# Side-chain requirements of a nanobody interface with a DUF4176 domain-containing protein

Target, a DUF4176 domain-containing protein: MNNKKLLPLGSIIYLQEGTQKLMIVGRGVIFDDEETGEQVFADYMGVLYPLGLQTESTIFFQHENIDKVVFEGYSDEEEDRFLEIYNTWTKTLTVPRKVIK

Starting nanobody (VHH): QVQLQESGGGLVQPGGSLRLSCAASGFTVSKFNMYWVRQAPEKGLEWVSTIKSDDDKTYYKDSVKGRFTVSRDNAKNTLYLQMNSLKPEDAAQYYCAKRQHIYFPFFGIPIEEEYRGQGTQVTVSS

This is the structural model for those sequences.
């Protein structure tokens, strides 16, 4: 899973079984699992498109939860270098990935 | 969806008692630190009480110690605030709150979000 190419910030997507578009605003996030209270890892933090950041509106998900990419965000050589370092770094994580259905 | 619904407020005389309830959905109350905060007219939010998830210890603002008790019922996913010996200065809109810690370890920048309900009004007549 850590060998997948992450989408750039600003990408707009639909989740599996989701009816609303999300914009990716963060990548590589640890947060508190709502069911267990334990720290877990997600590939993405998203917000509702086109509303943006709202109270209680952030959504965490994994790359494999994406059903459709509506728009792929900006990417250049800085993004490519970031992803190379990021993918190596994720192999050192000890926090479990959140299973999101 | 995290949702919090406060209830149990009302009008009481000084020295009276009220029990506030906070029904929660979308998360397991016992797994998170939970808070009571209040806001009097034209004042900012004021922390009142905390109940910790890891050891169930309770903490109170000095002005309410000995009068207020925070508790939770895990089977009902509900938080409570028992308020005794109420004073006029306790009059406020009371909210229960849950905080979410968000951390981007690659960047090392933690963020905290707070979820609150709509609140319940406590009025103490003199």
């Amino acid at each position: 899973m850590n060998n997948k190419k992450l989408l750039p910030l600003g990408s707009i997507i639909y989740l599996q079984e989701g009816t609303q578009k999300l914009m990716i605003v963060g990548r590589g996030v640890i947060f508190d699992d709502e069911e267990t209270g334990e720290q877990v890892f997600a590939d993405y933090m998203g917000v509702l498109y086109p509303l943006g950041l709202q109270t209680e509106s952030t959504i965490f998900f994994q790359h494999e939860n994406i059903d459709k990419v509506v728009f792929e965000g900006y990417s250049d050589e800085e993004e490519d270098r970031f992803l190379e370092i990021y993918n190596t770094w994720t192999k050192t994580l000890t926090v479990p990935r959140k299973v999101i259905k | 969806q995290v949702q919090l619904q406060e209830s149990g407020g009302g009008l009481v005389q000084p020295g009276g008692s009220l029990r506030l309830s906070c029904a929660a959905s979308g998360f397991t109350v016992s797994k998170f630190n939970m808070y009571w905060v209040r806001q009097a007219p034209e004042k900012g939010l004021e922390w009142v009480s905390t109940i910790k998830s890891d050891d169930d210890k309770t903490y109170y603002k000095d002005s309410v110690k000995g009068r207020f008790t925070v508790s939770r019922d895990n089977a009902k996913n509900t938080l409570y605030l028992q308020m005794n010996s109420l004073k006029p200065e306790d009059a406020a809109q009371y909210y229960c709150a849950k905080r979410q810690h968000i951390y981007f370890p690659f960047f090392g920048i933690p963020i905290e979000e707070e979820y609150r309900g709509q609140g319940t009004q406590v009025t103490v007549s003199s």

The site spanned the target's strand from Gly26 to Asp33, the adjoining acidic loop at Glu34 and Glu35, strand residues Met45 and Phe60, and a hydrophobic helix face running from Phe82 to Trp89. The nanobody's CDR1 met the acidic loop, while CDR3 covered the strands and helix and reached target Glu56 and Thr58.

All structures and effects described here were computed, and none was measured. Numbering is sequential along each chain and follows no antibody scheme. Each mutant of the nanobody was compared with the parent sequence, the best design up to that point, which was retained unless stated otherwise.

## 1. Position 104

Valine was put in place of Phe104, whose ring lay against target Gly26, Arg27, Val29 and Met45. The substitution was predicted to destabilize the complex. No reliable pose emerged; valine was probably too short to cover this patch.

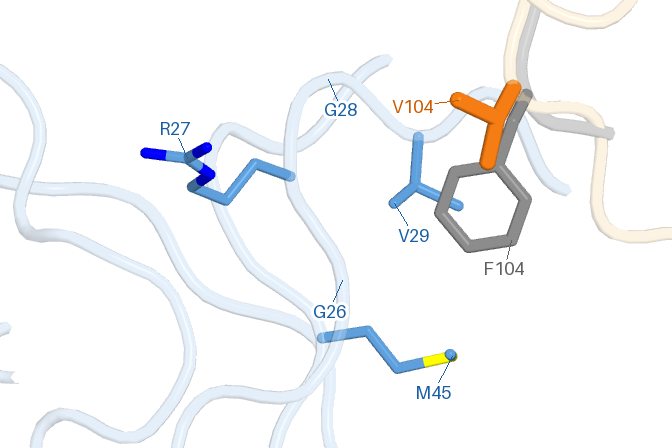
Valine (orange) in place of Phe104 (gray), with target residues including Arg27, Val29 and Met45 (blue). Throughout, dashed lines are the polar contacts of just the one model drawn; some don't hold up in repeat predictions, and the text doesn't count them.

## 2. Position 100

Histidine stood in place of Gln100, which touched target Asp32 and hydrogen-bonded to its backbone. The prediction was a less stable complex. The mutant could not be placed with confidence, leaving the cause uncertain.

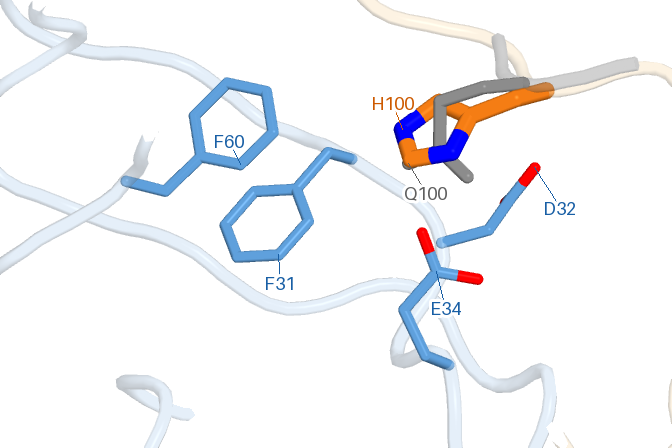
Histidine in place of Gln100, near target Phe31, Asp32, Glu34 and Phe60.

## 3. Positions 99, 106, 114 and 115

This mutant carried asparagine in place of Arg99, tyrosine for Phe106, glutamine for Glu114 and methionine for Tyr115. Phe106 had rested on the target helix and Tyr115 on target Glu56; the other two only grazed the surface. Together they were predicted to destabilize the complex. Without a dependable pose, no single substitution could be blamed.

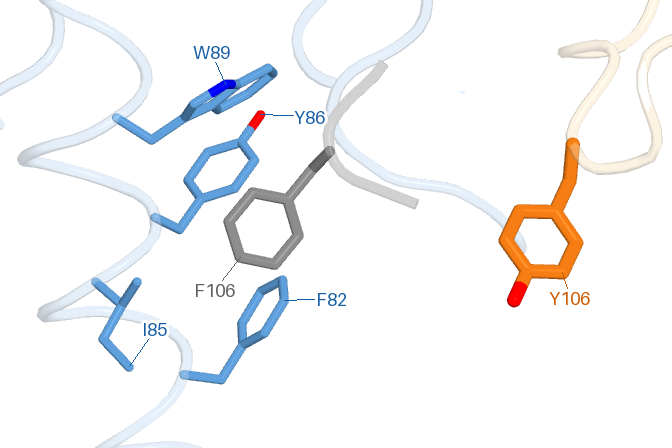
Tyrosine in place of Phe106, overlaid on the earlier pose, with target Phe82, Ile85, Tyr86 and Trp89.

## 4. Position 110

Leucine was introduced in place of Pro110, which had no persistent target contact. It was predicted to stabilize the complex, and the mutant became the parent sequence. Leu110 made no steady contact either, and Gln100 and His101 lost their hydrogen bonds to target Asp32. Contacts did not explain the gain; releasing proline's backbone constraint may have let CDR3 settle differently.

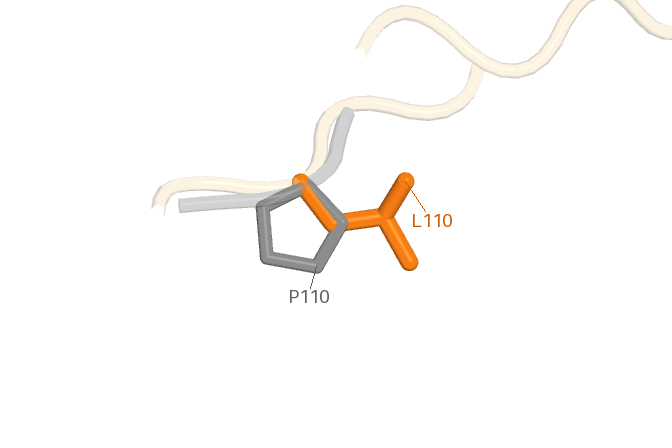
Leucine in place of Pro110, with no target residue near enough to draw.

## 5. Position 106

Leucine took the place of Phe106, which contacted target Phe82, Ile85, Tyr86 and Trp89. Predicted stability was essentially unchanged. Leu106 kept all but Ile85, and Gln100 regained its bond to target Asp32. The helix apparently accepted a nonpolar side chain without a ring.

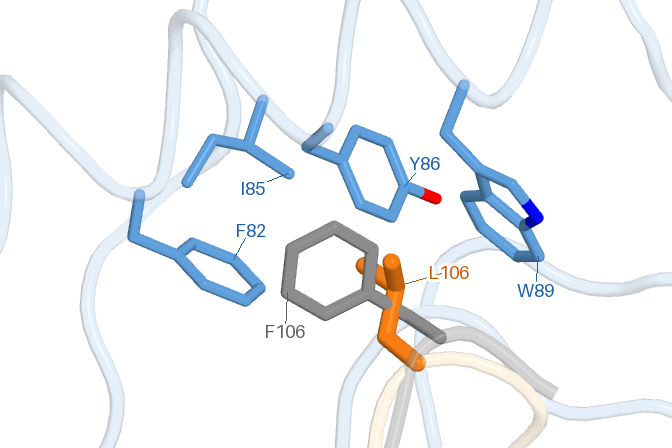
Leucine in place of Phe106, against target Phe82, Ile85, Tyr86 and Trp89.

## 6. Positions 32, 104 and 107

Tyrosines stood in place of Phe32 and Phe107, and methionine in place of Phe104. Phe32 had touched target Asp32, Glu34 and Gly37; Phe104, target Gly26, Arg27, Val29 and Met45; and Phe107, target Phe82. Strong destabilization was predicted, with no trustworthy pose. Burying hydroxyls or losing the ring at 104 could each have contributed.

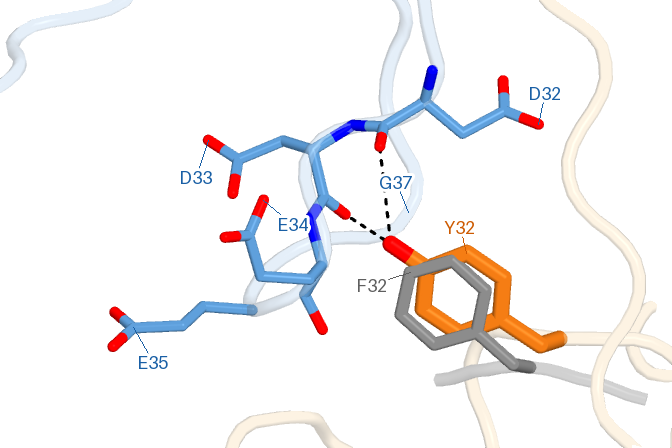
Tyrosine in place of Phe32, beside target Asp32, Glu34 and Gly37.

## 7. Positions 100, 101, 102 and 113

The substitutions were leucine in place of both Gln100 and Glu113, serine for His101 and valine for Ile102. Ile102 had covered target Val29, Met45 and Phe60, and Glu113 had hydrogen-bonded to target Thr58; the others made marginal contact. The set was predicted to destabilize the complex. The Met45 and Thr58 contacts disappeared, and the nanobody shifted, exchanging Thr28's hydrogen bonds to the acidic loop for other contacts. Either change could account for the loss.

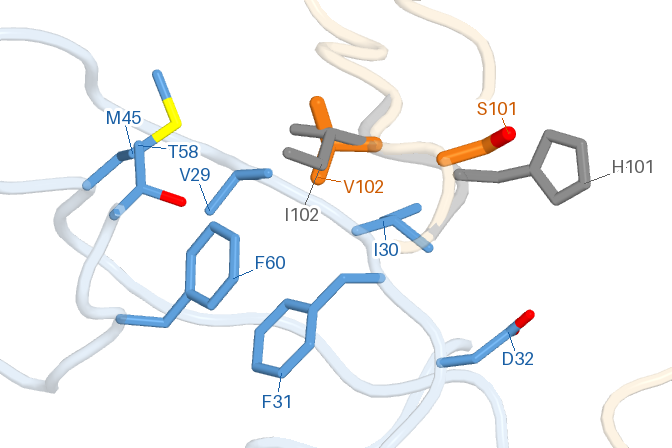
Valine in place of Ile102 and serine in place of His101, near target Val29, Asp32, Met45 and Phe60.

## 8. Positions 103, 104 and 115

Asparagine was put in place of Tyr103, tryptophan in place of Phe104 and arginine in place of Tyr115. Tyr103 had paired backbones with target Ile30, Phe104 had covered the patch around target Val29, and Tyr115 had touched target Glu56. The modelled complex was far less stable and had no well-defined pose. Tryptophan may have been too bulky, though its effect was not isolated.

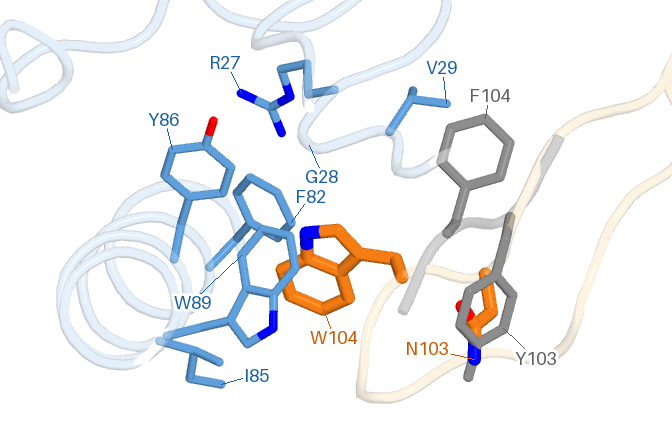
Tryptophan in place of Phe104 and asparagine in place of Tyr103, with target Arg27, Val29, Phe82 and Trp89.

## 9. Positions 109, 113 and 114

This mutant had threonine in place of Ile109, leucine for Glu113 and methionine for Glu114. Only Glu113 had made a definite contact, its hydrogen bond to target Thr58. The combination was predicted to stabilize the complex and became the parent sequence. Leu113 and Met114 merely brushed the target, and Thr109 made no steady contact. Removing two negative charges may have eased repulsion from the acidic site.

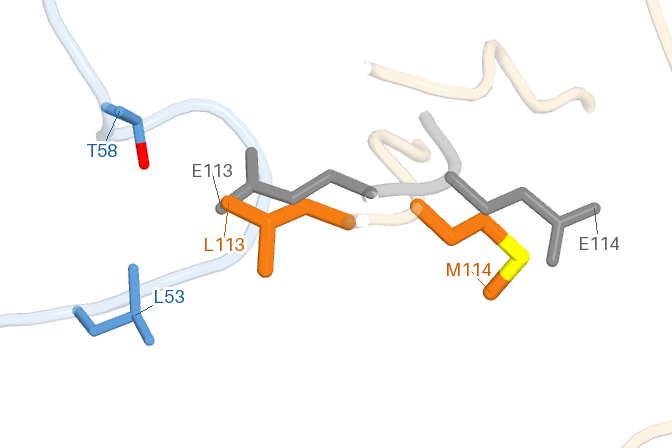
Leucine in place of Glu113 and methionine in place of Glu114, near target Leu53 and Thr58.

## 10. Positions 104, 106 and 113

Tyrosine appeared in place of Phe104, with leucine for Phe106 and arginine for Leu113. Phe104 had touched target Gly26, Val29 and Met45, Phe106 the helix, and Leu113 very little. Destabilization was predicted. Leu106 kept the helix contacts and Arg113 hydrogen-bonded to target Thr58, but Tyr104 retained only Val29, suggesting that its hydroxyl fitted poorly.

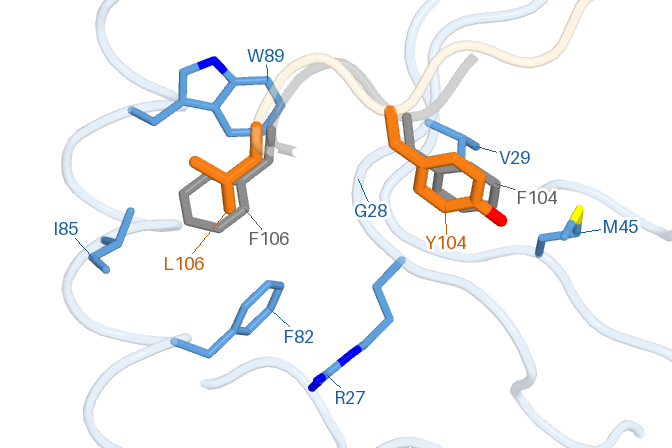
Leucine in place of Phe106 and tyrosine in place of Phe104, with target Val29, Met45, Phe82 and Trp89.

## 11. Positions 26, 105 and 113

Arginine stood in place of the nanobody's Gly26, glutamate in place of Pro105 and alanine in place of Leu113. Pro105 had nestled against target Ile30 and Trp89; the other two were peripheral. These substitutions were predicted to destabilize the complex severely. No pose was reliable, but a charge beside nonpolar residues was a plausible cause.

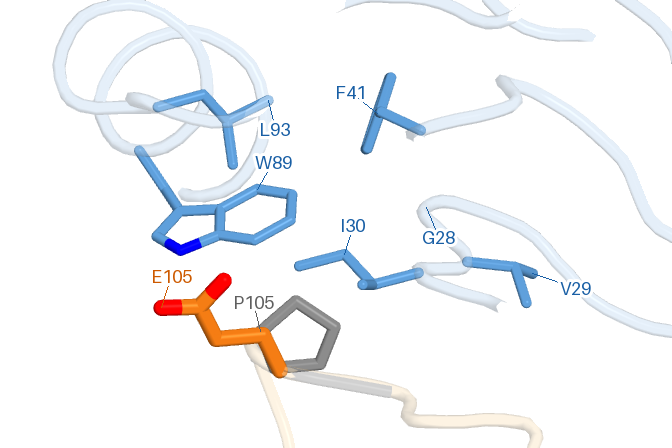
Glutamate in place of Pro105, near target Ile30, Phe41, Trp89 and Leu93.

## 12. Position 103

Tryptophan was tested in place of Tyr103, which lay against target Ile30 and shared a backbone hydrogen bond with it. The computed effect was neutral. Both interactions survived, although Phe104 lost contact with target Met45. Either aromatic side chain seemed adequate.

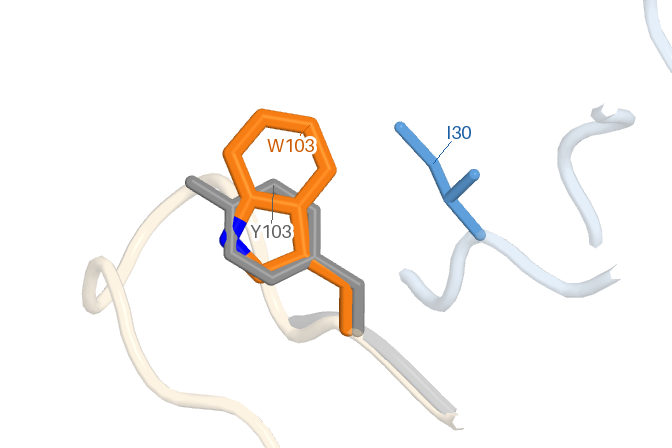
Tryptophan in place of Tyr103, beside target Ile30.

## 13. Position 105

Glutamate alone was put in place of Pro105, the partner of target Ile30 and Trp89. It was predicted to destabilize the complex greatly. Glu105 touched the same residues, but Phe104 lost target Met45 and Phe106 lost target Tyr86. Burying a carboxylate was probably costly, and proline may also have positioned its neighbours.

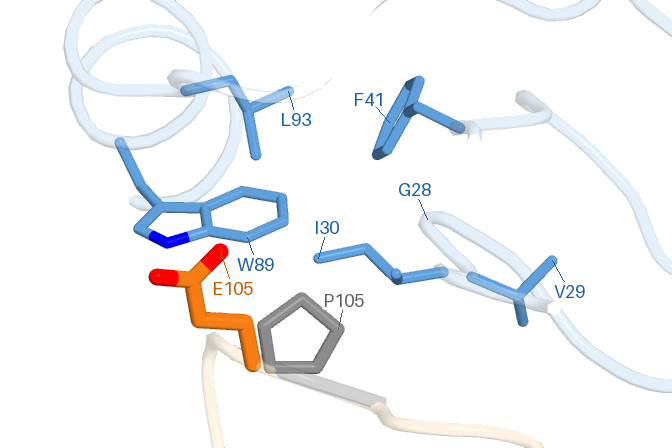
Glutamate in place of Pro105, with target Val29, Ile30, Phe41 and Trp89.

## 14. Positions 29, 99, 101 and 106

The mutant combined phenylalanine in place of the nanobody's Val29, isoleucine for Arg99, arginine for His101 and leucine for Phe106. Only Phe106, on the target helix, had made substantial contact. A more stable complex was predicted, and this became the parent sequence. Arg101 grazed target Ile30, Phe31 and Asp32, while Leu106 again gave up target Ile85. Because Leu106 alone had been neutral, the gain probably involved the others, perhaps through attraction between Arg101 and the acidic surface, although the contacts showed no cause.

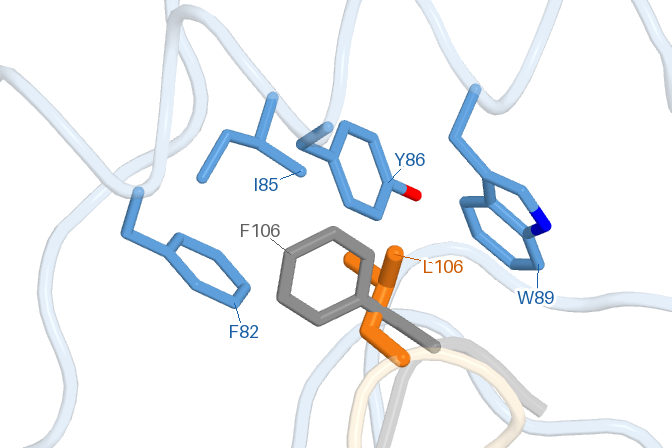
Leucine in place of Phe106, facing target Phe82, Ile85, Tyr86 and Trp89.

## 15. Positions 28, 103, 105 and 113

Valine was introduced in place of Thr28, arginine for Tyr103, threonine for Pro105 and asparagine for the peripheral Leu113. Thr28 had hydrogen-bonded to the backbones of target Glu34 and Glu35, while Tyr103 and Pro105 had shared target Ile30. Predicted stability fell sharply, and the pose was unresolved. Disturbing both CDRs at once was a likely reason.

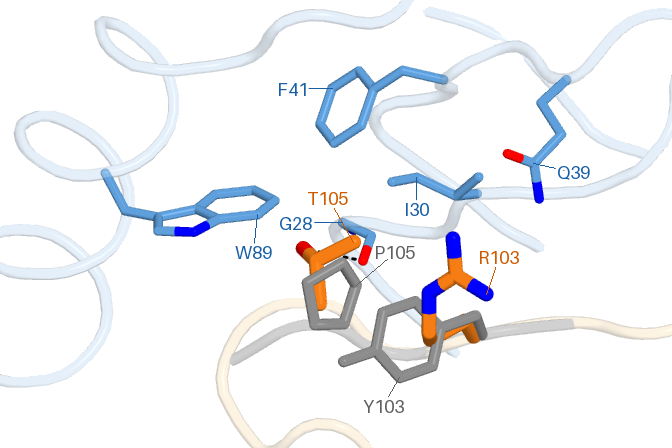
Threonine in place of Pro105 and arginine in place of Tyr103, near target Ile30, Gln39, Phe41 and Trp89.

## 16. Positions 99, 101, 113 and 114

Arginine returned in place of Ile99, alongside serine for Arg101, lysine for Leu113 and leucine for Met114. None of the old residues had more than grazed the target. The set was predicted to destabilize the complex. Lys113 hydrogen-bonded to the backbone of target Thr55, and Phe104 reached target Arg27. However, Phe32 lost target Asp32 and Ile102 lost target Val29, which may have outweighed those gains.

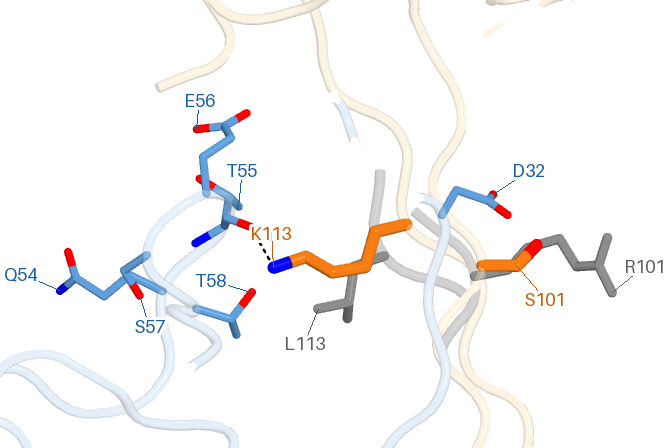
Serine in place of Arg101 and lysine in place of Leu113, with target Asp32, Thr55, Glu56 and Thr58.

## 17. Positions 28, 100 and 113

This mutant had arginine in place of Thr28, histidine for Gln100 and lysine for Leu113. Thr28 had held target Glu34 and Glu35; the others touched lightly. A large destabilization was predicted. Yet Arg28 kept both hydrogen bonds, His100 contacted target Phe31, Glu34 and Phe60, and the nanobody's Lys98 formed a salt bridge with Glu34. The contacts did not explain the result.

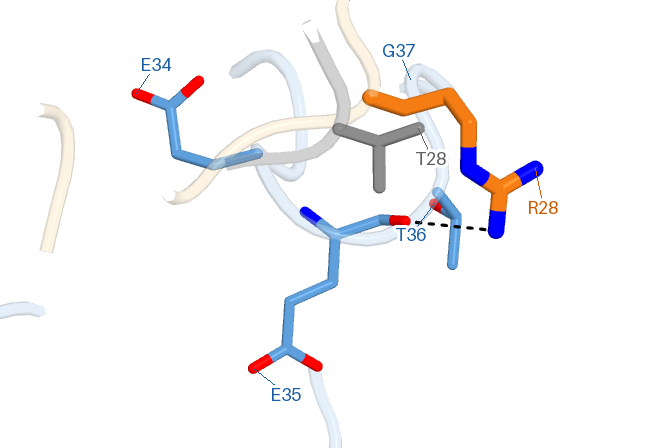
Arginine in place of Thr28, beside target Glu34, Glu35, Thr36 and Gly37.

## 18. Position 114

Leucine was put in place of Met114, which by then lacked any steady target contact. The computed stability hardly moved. Leu114 only skimmed target Thr55, consistent with a peripheral position.

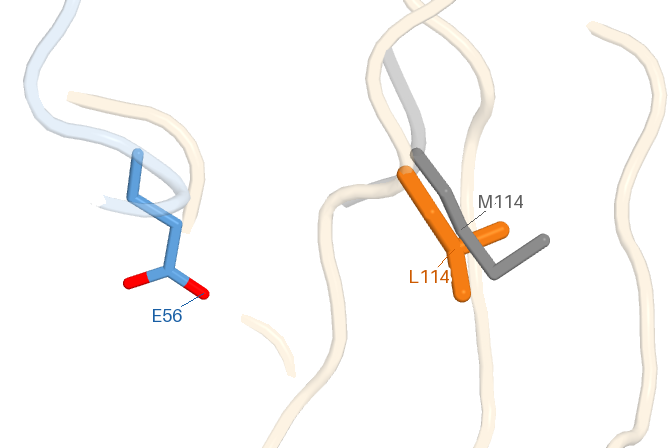
Leucine in place of Met114, near target Glu56.

## 19. Positions 27, 101, 105 and 115

Tyrosine stood in place of Phe27, alanine in place of both Arg101 and Pro105, and phenylalanine in place of Tyr115. Phe27 had rested on target Glu34, and Pro105 on target Ile30 and Trp89; the others were marginal. The combination was predicted to destabilize the complex strongly. Ala101 reached target Phe60 and Phe115 met target Glu56, but Tyr27 and Ala105 lost steady contact, which probably mattered more.

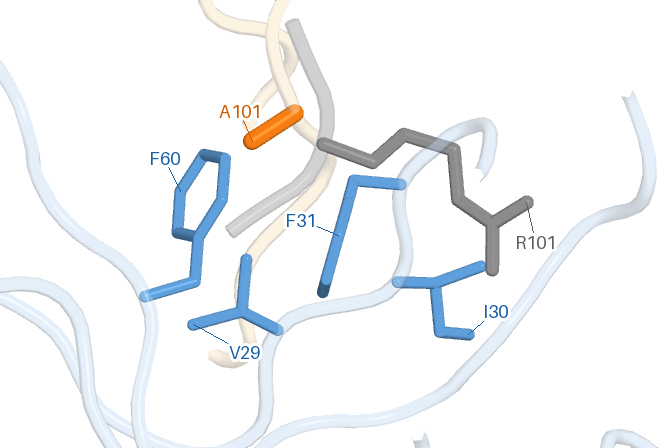
Alanine in place of Arg101, with the earlier nanobody overlaid on the new pose, near target Val29, Ile30, Phe31 and Phe60.

## The resulting design and its interface

Mutant 14, which inherited the substitutions of mutants 4 and 9, was the best overall. It was predicted to form a much more stable complex than the starting nanobody, with moderate confidence in the modelled interface.

Final sequence: QVQLQESGGGLVQPGGSLRLSCAASGFTFSKFNMYWVRQAPEKGLEWVSTIKSDDDKTYYKDSVKGRFTVSRDNAKNTLYLQMNSLKPEDAAQYYCAKIQRIYFPLFGTLIELMYRGQGTQVTVSS

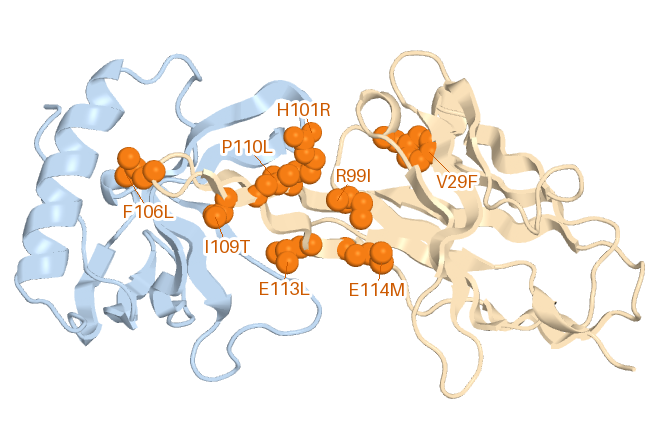
The final complex, with the target pale blue, the nanobody pale orange and side chains differing from the start as orange spheres.

The predictions favored a nonpolar CDR3 tip. Ile102 covered target Val29, Met45 and Phe60; tyrosine or tryptophan at 103 paired with target Ile30; Phe104 rested on target Val29; and Pro105 met target Ile30 and Trp89. Leucine or phenylalanine at 106, together with Phe107, served the helix. In CDR1, the favored designs kept Thr28's hydrogen bonds to the acidic loop, with Phe27, Lys31 and Phe32 packed alongside.

The predicted gains came mostly from outside this core: leucine at 110, and combinations that included uncharged residues at 113 and 114, isoleucine at 99 and arginine at 101. The clearest thing to avoid was glutamate at 105, and every mutant that replaced Phe104 or Pro105 was disfavored, although most carried other substitutions too. Extra polar contacts were no assurance of a more stable predicted complex.